# Recognition of an acyl carrier protein by a helical minibinder

The target is an acyl carrier protein from Eubacteriales.

Target sequence: MALLQLTCNIYGIRMNTVDERLKTIILSTMRIGIDLEDIEEETDLINDLLFDSIQVLRLISRIEEEFAITIENEDSLVELVQNYGLLKGFIEKTVTGDSRC

Starting binder: SSEEEELVRELEFLLEEFRGADPYEQLVIIRRIKAILRKLERRGVKNREIRRYVIIEKFLVKQMEKKVKAYLRRKRRRKSQ

Computed backbone of the complex, before any changes:
Amino acid sequence: MALLQLTCNIYGIRMNTVDERLKTIILSTMRIGIDLEDIEEETDLINDLLFDSIQVLRLISRIEEEFAITIENEDSLVELVQNYGLLKGFIEKTVTGDSRC
Amino acid sequence: SSEEEELVRELEFLLEEFRGADPYEQLVIIRRIKAILRKLERRGVKNREIRRYVIIEKFLVKQMEKKVKAYLRRKRRRKSQ
């Protein structure tokens, strides 16, 4: 445990952050080219980026695969996709024991 | 196919018809979509993907309805139901 944390911090061996990985998934789901910088903490994927239901489902599936998680509270899905920061925070909290960087 | 899958296919067809409809037809289509979503909810959806779809689509249909009604309110002189 301590060795893994040290290696991650010293050599920059850690992979992309949750923020970077999540933004990549969002952009790939949109099929159009906007920049990572266009996704902000308050971004609403439905109202700002105009995701439809299929795109939301695809996004959720890719998130679950990428981060090896399952989103159990289905009633929260709409809230999570309406606020990028909430979505990111949920993922970060869910994966925190496995990634100590 | 199961009844859940048949209802989802009907829902997808109505969503496509909505894109090409005028605002009064859109309200009729919205009512039909809502009826399908209520039927799915009452029966209990067992397939996880379909259940998530119903939850998300229920929210989006409410947004669609608000937009159509707002448009029609601005056209108050049109004959409405």

Every structure and binding outcome described here is a computed prediction, and none has been measured in an experiment.

## 1. Ile56 and Leu60

With tryptophan in place of Ile56 and tyrosine in place of Leu60, both on the binder's third helix, this variant is predicted to diminish binding relative to the starting design, which remains the incumbent. Ile56 lies against the target's Ser53, Val56 and Leu57; the larger indole leaves Ser53 and reaches target Ile60, Leu77, Val78 and Val81. Tyr60 keeps the leucine's contacts and hydrogen-bonds to the backbone of target Phe51. Among the binder's arginines, Arg48 gains a salt bridge to target Glu64, while Arg51 loses its bridge to Glu74. Wider hydrophobic contact does not guarantee a better design.

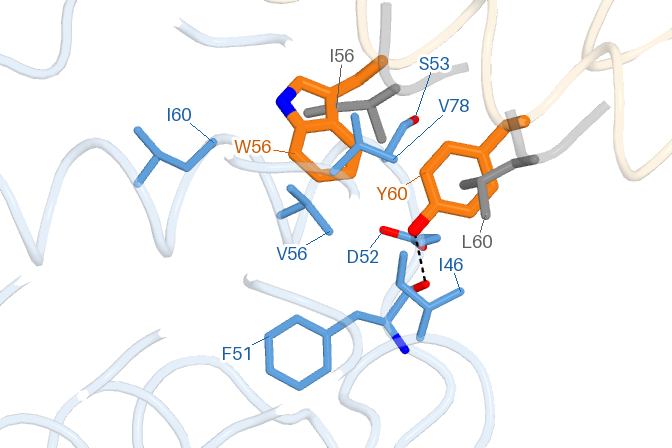
Tryptophan in place of Ile56 and tyrosine in place of Leu60, with old side chains gray, new ones orange, and target residues including Ile46, Phe51 and Val56 blue. In every panel, a dashed line is a polar contact in that particular model; only those that persist from model to model count as bonds in the text.

## 2. Ile55, Ile56 and Phe59

Phenylalanine in place of Ile55, valine in place of Ile56 and leucine in place of Phe59 are predicted to diminish binding sharply. The original residues cover target Glu74, the Val56 patch and the surface around Ile46 and Val78, respectively. The variant cannot be placed reliably on the target. All the replacements are hydrophobic, which suggests that shape matters too.

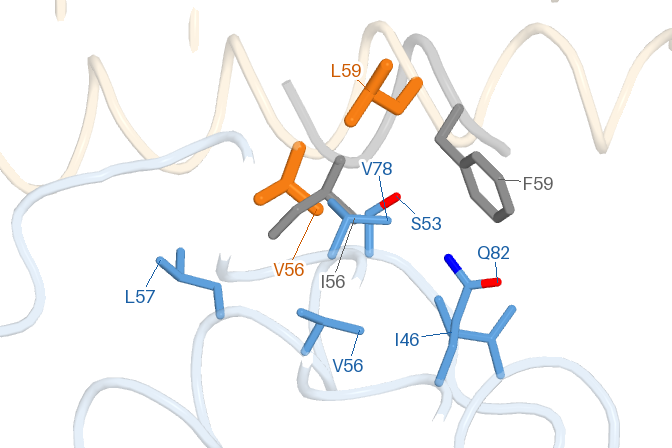
Valine in place of Ile56 and leucine in place of Phe59, beside target Ile46, Val56 and Val78.

## 3. Arg52 and Phe59

Lysine in place of Arg52, with isoleucine in place of Phe59, is predicted to diminish binding greatly. Arg52 forms salt bridges with target Glu64 and Glu74 and a hydrogen bond to the Ile71 backbone. Lysine keeps the charge but lacks the flat guanidinium group that can serve several partners at once. No dependable complex emerges, and the accompanying loss of the aromatic ring may also contribute.

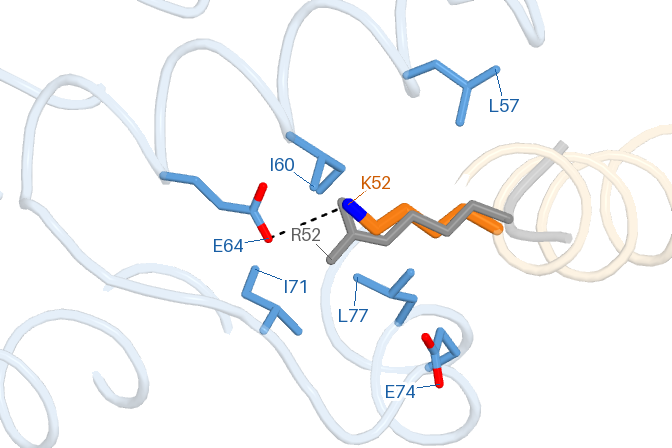
Lysine in place of Arg52, near target Glu64, Ile71 and Glu74.

## 4. Tyr53 and Ile56

This variant has arginine in place of Tyr53 and lysine in place of Ile56, and is predicted to diminish binding severely. Both original residues rest on target Ser53 and Leu57. The new arrangement is uncertain, but bringing charges onto a largely nonpolar patch plausibly costs hydration without compensation.

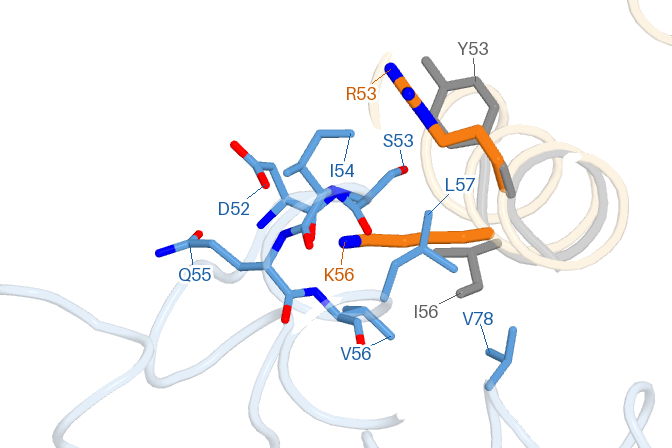
Arginine in place of Tyr53 and lysine in place of Ile56, overlaid on the incumbent's pose near target Ser53, Val56 and Leu57.

## 5. Phe13, Val45 and Glu57

Arginine in place of Phe13, isoleucine in place of Val45 and threonine in place of Glu57 leave predicted binding about the same, so the incumbent stays. Binder positions 13, in the first helix, and 45, in a loop, make no lasting target contact before or after. Threonine's hydroxyl preserves the hydrogen bond from position 57 to target Ser53, suggesting that a negative charge is unnecessary there.

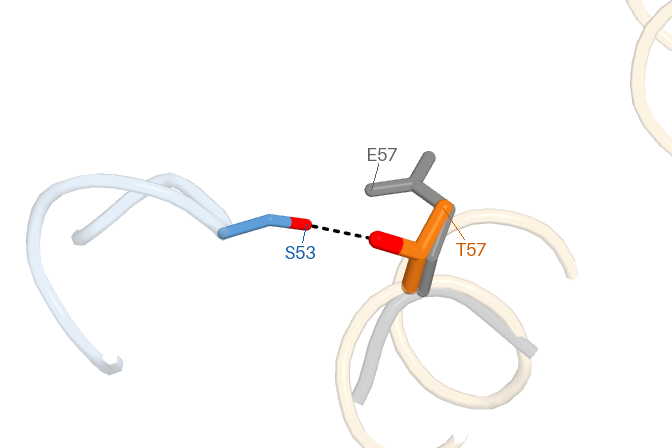
Threonine in place of Glu57, beside target Ser53.

## 6. Tyr24, Glu49 and Phe59

Histidine in place of Tyr24, methionine in place of Glu49 and histidine in place of Phe59 are predicted to make little difference to binding, and are not kept. Position 24, in the second helix, stays out of steady contact, and position 49 only grazes the target. His59 retains target Val78 but gives up Ile46 and Gln82. The contacts do not explain why that loss is tolerated.

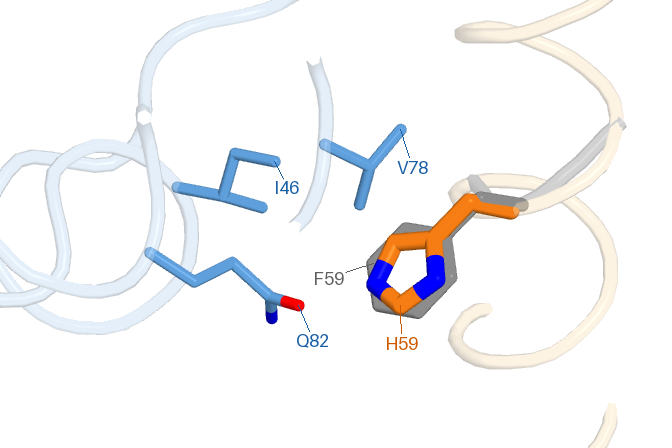
Histidine in place of Phe59, with target Ile46, Val78 and Gln82.

## 7. Tyr53 and Ile56

Combining serine in place of Tyr53 with phenylalanine in place of Ile56 is predicted to diminish binding substantially. No reliable bound structure results. Serine may be too short to cover target Leu57 as tyrosine does, and a rigid ring may fit poorly where isoleucine meets target Val56.

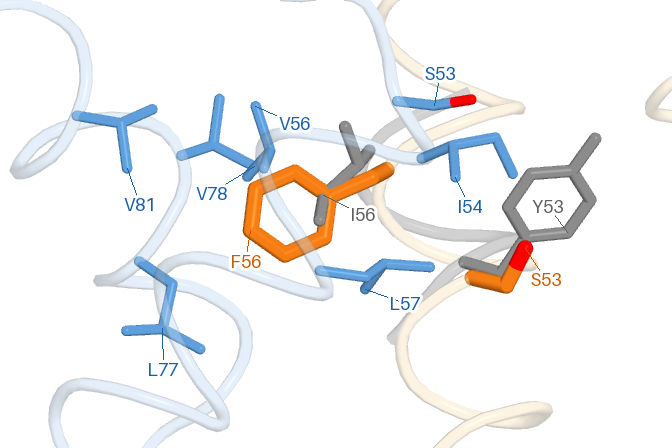
Serine in place of Tyr53 and phenylalanine in place of Ile56, near target Ser53, Val56 and Leu57.

## 8. Arg48 and Arg51

Histidine in place of Arg48 and asparagine in place of Arg51 are predicted to diminish binding sharply. Early in the third helix, Arg48 only brushes the target, whereas Arg51 lies along target Glu74 and forms a salt bridge with it. Both replacements hydrogen-bond to that glutamate, but short, largely neutral donors appear to be poor substitutes for arginine beside this acidic surface.

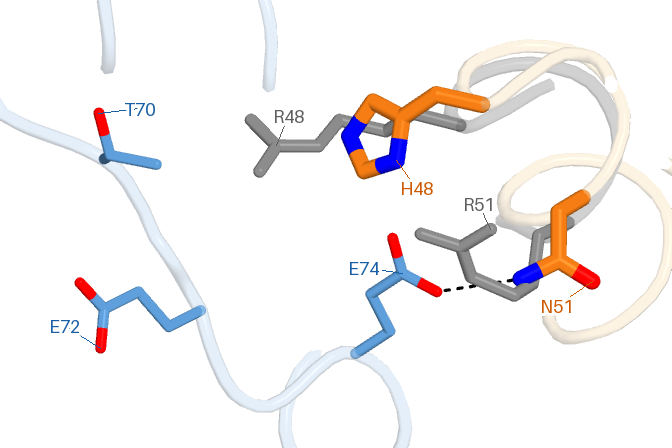
Histidine in place of Arg48 and asparagine in place of Arg51, with target Thr70, Glu72 and Glu74.

## 9. Ile56 and Glu57

A variant with threonine in place of Ile56 and proline in place of Glu57 is predicted to diminish binding greatly. Its bound geometry is unresolved. Threonine would bring a hydroxyl toward target Val56 and Leu57. Proline cannot reproduce the side-chain hydrogen bond to target Ser53 and, lacking an amide hydrogen, may distort the helix.

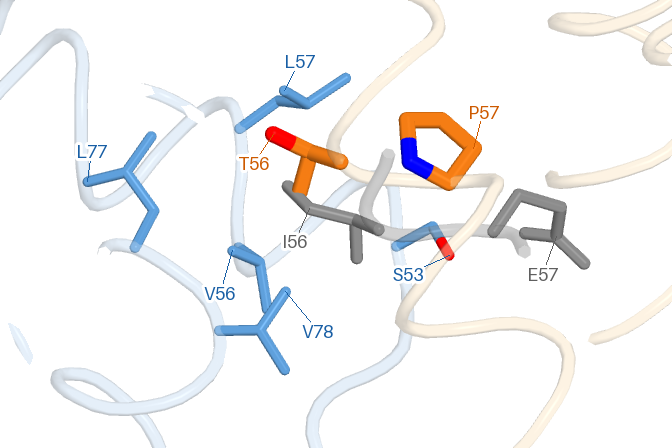
Threonine in place of Ile56 and proline in place of Glu57, near target Ser53, Val56 and Leu57.

## 10. Arg51, Ile56 and Leu60

Together, alanine in place of Arg51, threonine in place of Ile56 and isoleucine in place of Leu60 are predicted to diminish binding severely. The edits remove a salt-bridge partner of target Glu74, add polarity opposite target Val56 and alter the branching beside target Ile46. Without a trustworthy complex, any of these could be responsible.

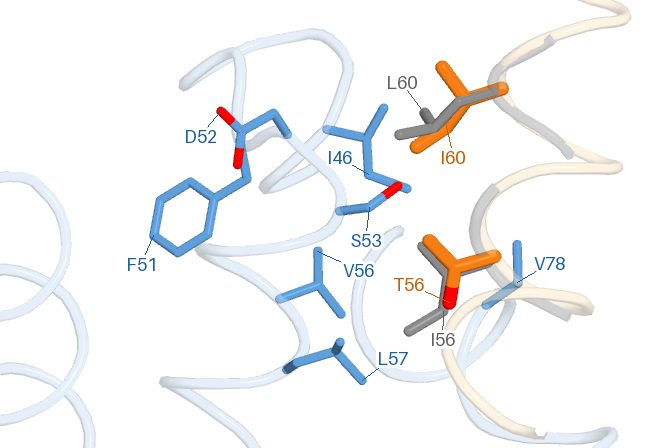
Threonine in place of Ile56 and isoleucine in place of Leu60, overlaid on the incumbent's pose near target Ile46, Asp52 and Val56.

## 11. Glu41 and Leu60

Aspartate in place of Glu41 and tyrosine in place of Leu60 are predicted to boost binding, and this variant becomes the incumbent. Position 41, in the second helix, has no steady target contact. Tyr60 keeps the leucine's packing against target Ile46, Asp52 and Ser53, adds Val56 and hydrogen-bonds to the Phe51 backbone. Binder Arg48 also gains a salt bridge to target Glu64. A ring with a polar tip seems suited to position 60, though neither edit is tested alone. The result points to tryptophan as the likelier liability in variant 1.

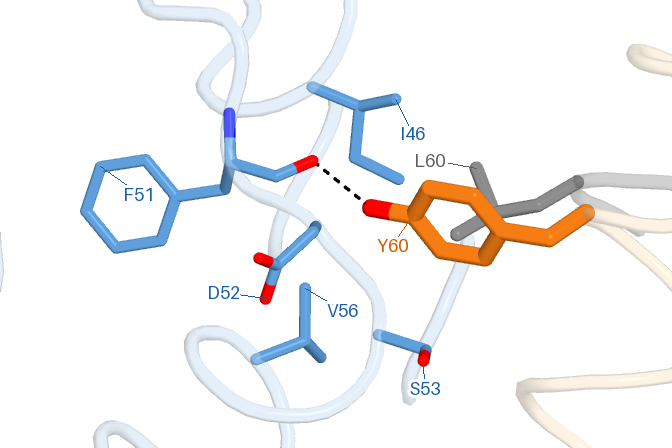
Tyrosine in place of Leu60, among target Ile46, Phe51, Asp52, Ser53 and Val56.

## 12. Leu15 and Gln63

Glutamate in place of Leu15, with isoleucine in place of Gln63, is predicted to diminish binding against the new incumbent. Neither original residue touches the target steadily. Glu15, on the first helix, approaches target Asp52, where like charges may repel, while Ile63 only skims target Ile46 and Asn47. Binder Arg48 and Arg52 also lose their respective bridges to target Glu64 and Glu74, so the cause is ambiguous.

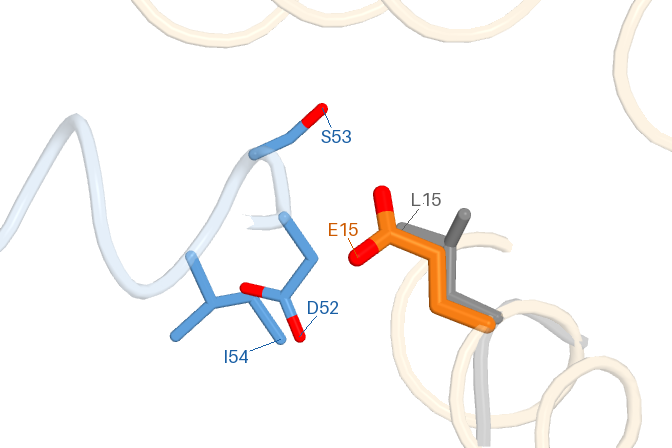
Glutamate in place of Leu15, with the old binder overlaid on the new pose, near target Asp52, Ser53 and Ile54.

## 13. Arg52, Glu57 and Phe59

Tyrosine in place of Arg52, leucine in place of Glu57 and leucine in place of Phe59 are predicted to diminish binding greatly. The variant finds no convincing position on the target. Tyrosine cannot replace the ion pairs with target Glu64 and Glu74, Leu57 of the binder offers no side-chain hydrogen bond to target Ser53, and the ring over target Val78 is gone.

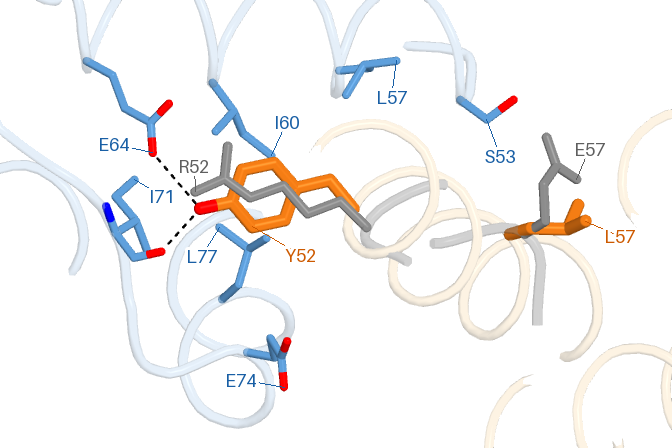
Tyrosine in place of Arg52 and leucine in place of Glu57, near target Ser53, Glu64 and Glu74.

## 14. Leu15, Phe59 and Lys69

Glutamate in place of Leu15, tyrosine in place of Phe59 and arginine in place of Lys69 are predicted to boost binding, and all pass into the incumbent. Tyr59 preserves the ring's contacts with target Ile46, Val78 and Gln82 and adds hydrogen bonds to Asp44, Asn47 and Gln82, so its hydroxyl appears to suit the patch's polar rim. Glu15 now grazes target Ser53 and Ile54, while binder Arg19 pairs with target Asp52. Position 69 stays out of steady contact. The gain cannot be assigned to one edit.

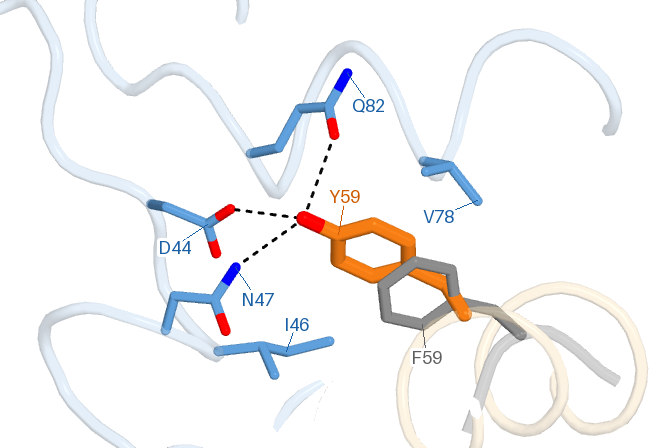
Tyrosine in place of Phe59, among target Asp44, Ile46, Asn47, Val78 and Gln82.

## 15. Tyr59 and Lys67

With leucine in place of Tyr59 and leucine in place of Lys67, the variant is predicted to diminish binding. Leu59 still meets target Ile46, Val78 and Gln82 but makes none of the tyrosine's hydrogen bonds, a plausible source of the decline. Position 67 remains marginal, keeping light contact with target Leu50 and losing it with Asn47.

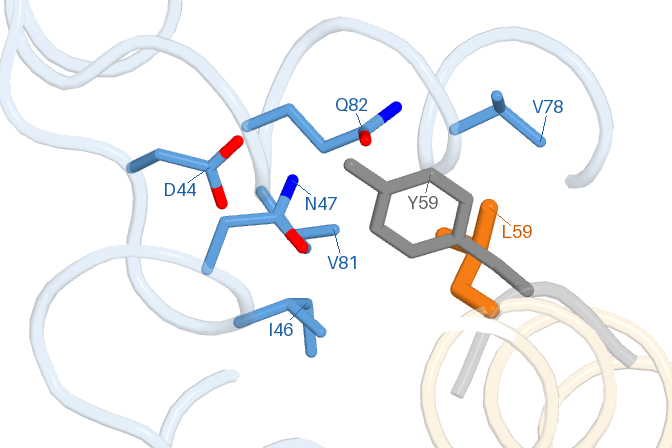
Leucine in place of Tyr59, near target Asp44, Ile46, Asn47 and Gln82.

## 16. Arg52, Ile56 and Tyr60

Tryptophan in place of Arg52, methionine in place of Ile56 and glycine in place of Tyr60 are predicted to diminish binding severely. No credible complex is obtained. The edits remove the charge facing target Glu64, reshape the contact with target Val56 and strip away the ring covering target Ile46 and Asp52. Glycine may also loosen the helix.

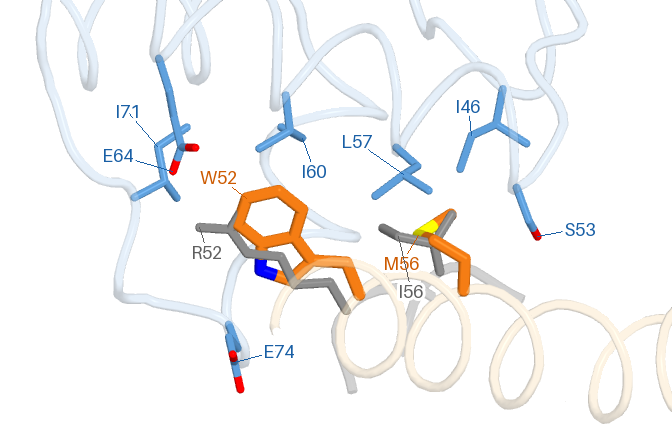
Tryptophan in place of Arg52 and methionine in place of Ile56, near target Leu57, Glu64 and Ile71.

## 17. Arg19 and Tyr60

Pairing threonine in place of Arg19 with glutamine in place of Tyr60 is predicted to diminish binding. Thr19 loses the first helix's salt bridge to target Asp52. Gln60 hydrogen-bonds to the backbone of target Phe51 but gives up the incumbent's packing against Ile46 and Asp52. That bond apparently does not offset the combined losses.

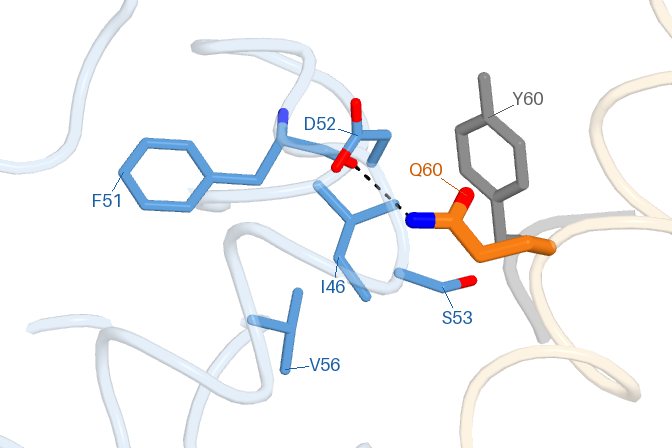
Glutamine in place of Tyr60, beside target Ile46, Phe51 and Asp52.

## 18. Glu12 and Gln63

Isoleucine in place of Glu12 and isoleucine in place of Gln63 are predicted to boost binding, and both are carried forward. Glu12 only brushes target Ile54, whereas Ile12 settles against it. Gln63, which in this incumbent contacts target Ile46 and Asn47, gives way to a side chain that keeps the packing without the hydrogen bond to Asn47. Better burial of nonpolar surface may outweigh that loss and the loss of Tyr59's bonds to target Asn47 and Gln82. Ile63 also occurs in variant 12, so its own contribution is uncertain.

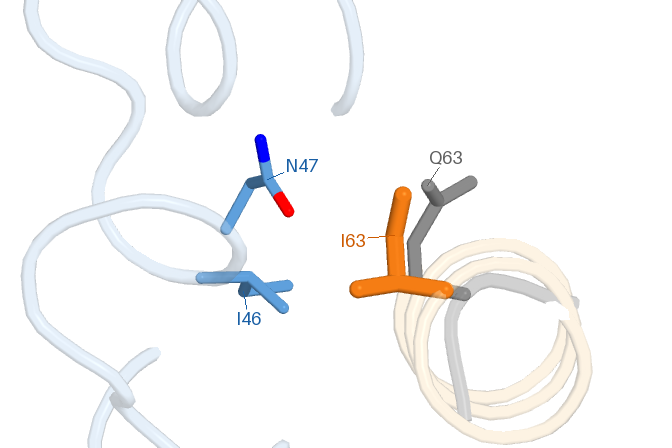
Isoleucine in place of Gln63, beside target Ile46 and Asn47.

## 19. Glu49 and Glu57

Arginine in place of Glu49 and arginine in place of Glu57 are predicted to diminish binding sharply. Position 49 only grazes target Leu57 either way. Arg57 loses the hydrogen bond to target Ser53, and binder Tyr53 and Tyr59 lose contact with target Ser53 and Asp44, respectively. Since threonine is tolerated at position 57, arginine's bulk or positive charge seems a likelier problem there than removal of the acid.

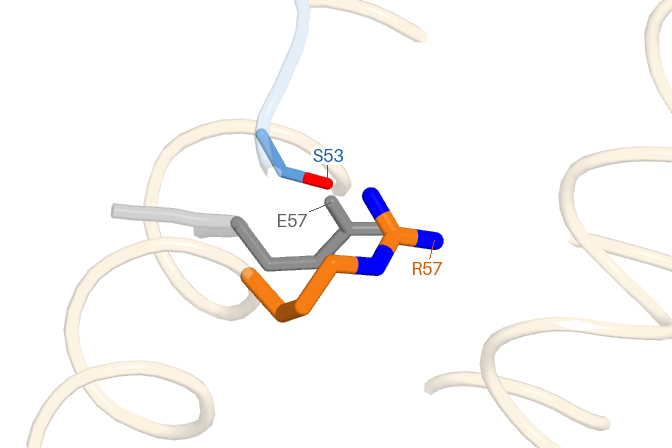
Arginine in place of Glu57, beside target Ser53.

## What the target asks of a binder

The best design is variant 18, which accumulates the edits of variants 11, 14 and 18 and is predicted to bind far better than the starting design.

Final binder: SSEEEELVRELIFLEEEFRGADPYEQLVIIRRIKAILRKLDRRGVKNREIRRYVIIEKYYVKIMEKKVRAYLRRKRRRKSQ

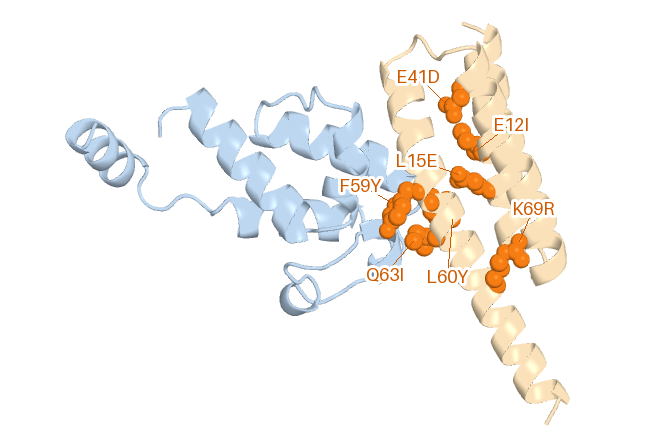
The final complex, with the target pale blue, the binder pale orange and side chains that differ from the start as orange spheres.

The predictions favor an interface carried by the binder's third helix. At its center, Tyr53 and Ile56 cover the target's surface from Ser53 to Leu57, and glutamate or threonine at binder position 57 hydrogen-bonds to that serine. At one end, arginines at 51 and 52 meet target Glu74 and Glu64, with Ile55 alongside. At the other, tyrosines at 59 and 60, accompanied by Ile63, cover target Ile46 and its polar surroundings. The first helix adds nonpolar Ile12 against target Ile54 and cationic Arg19 against target Asp52.

The predictions disfavor variants that replace the interfacial arginines, shrink Tyr53, Tyr59 or Tyr60, or put proline, leucine or arginine at position 57. Every variant that alters Ile56 also fares worse, whether the replacement is larger, smaller or more polar. Because the edits come in combination, these preferences are inferences, but together they favor preserving the nonpolar center and its flanking salt bridges while extending contact at the edges.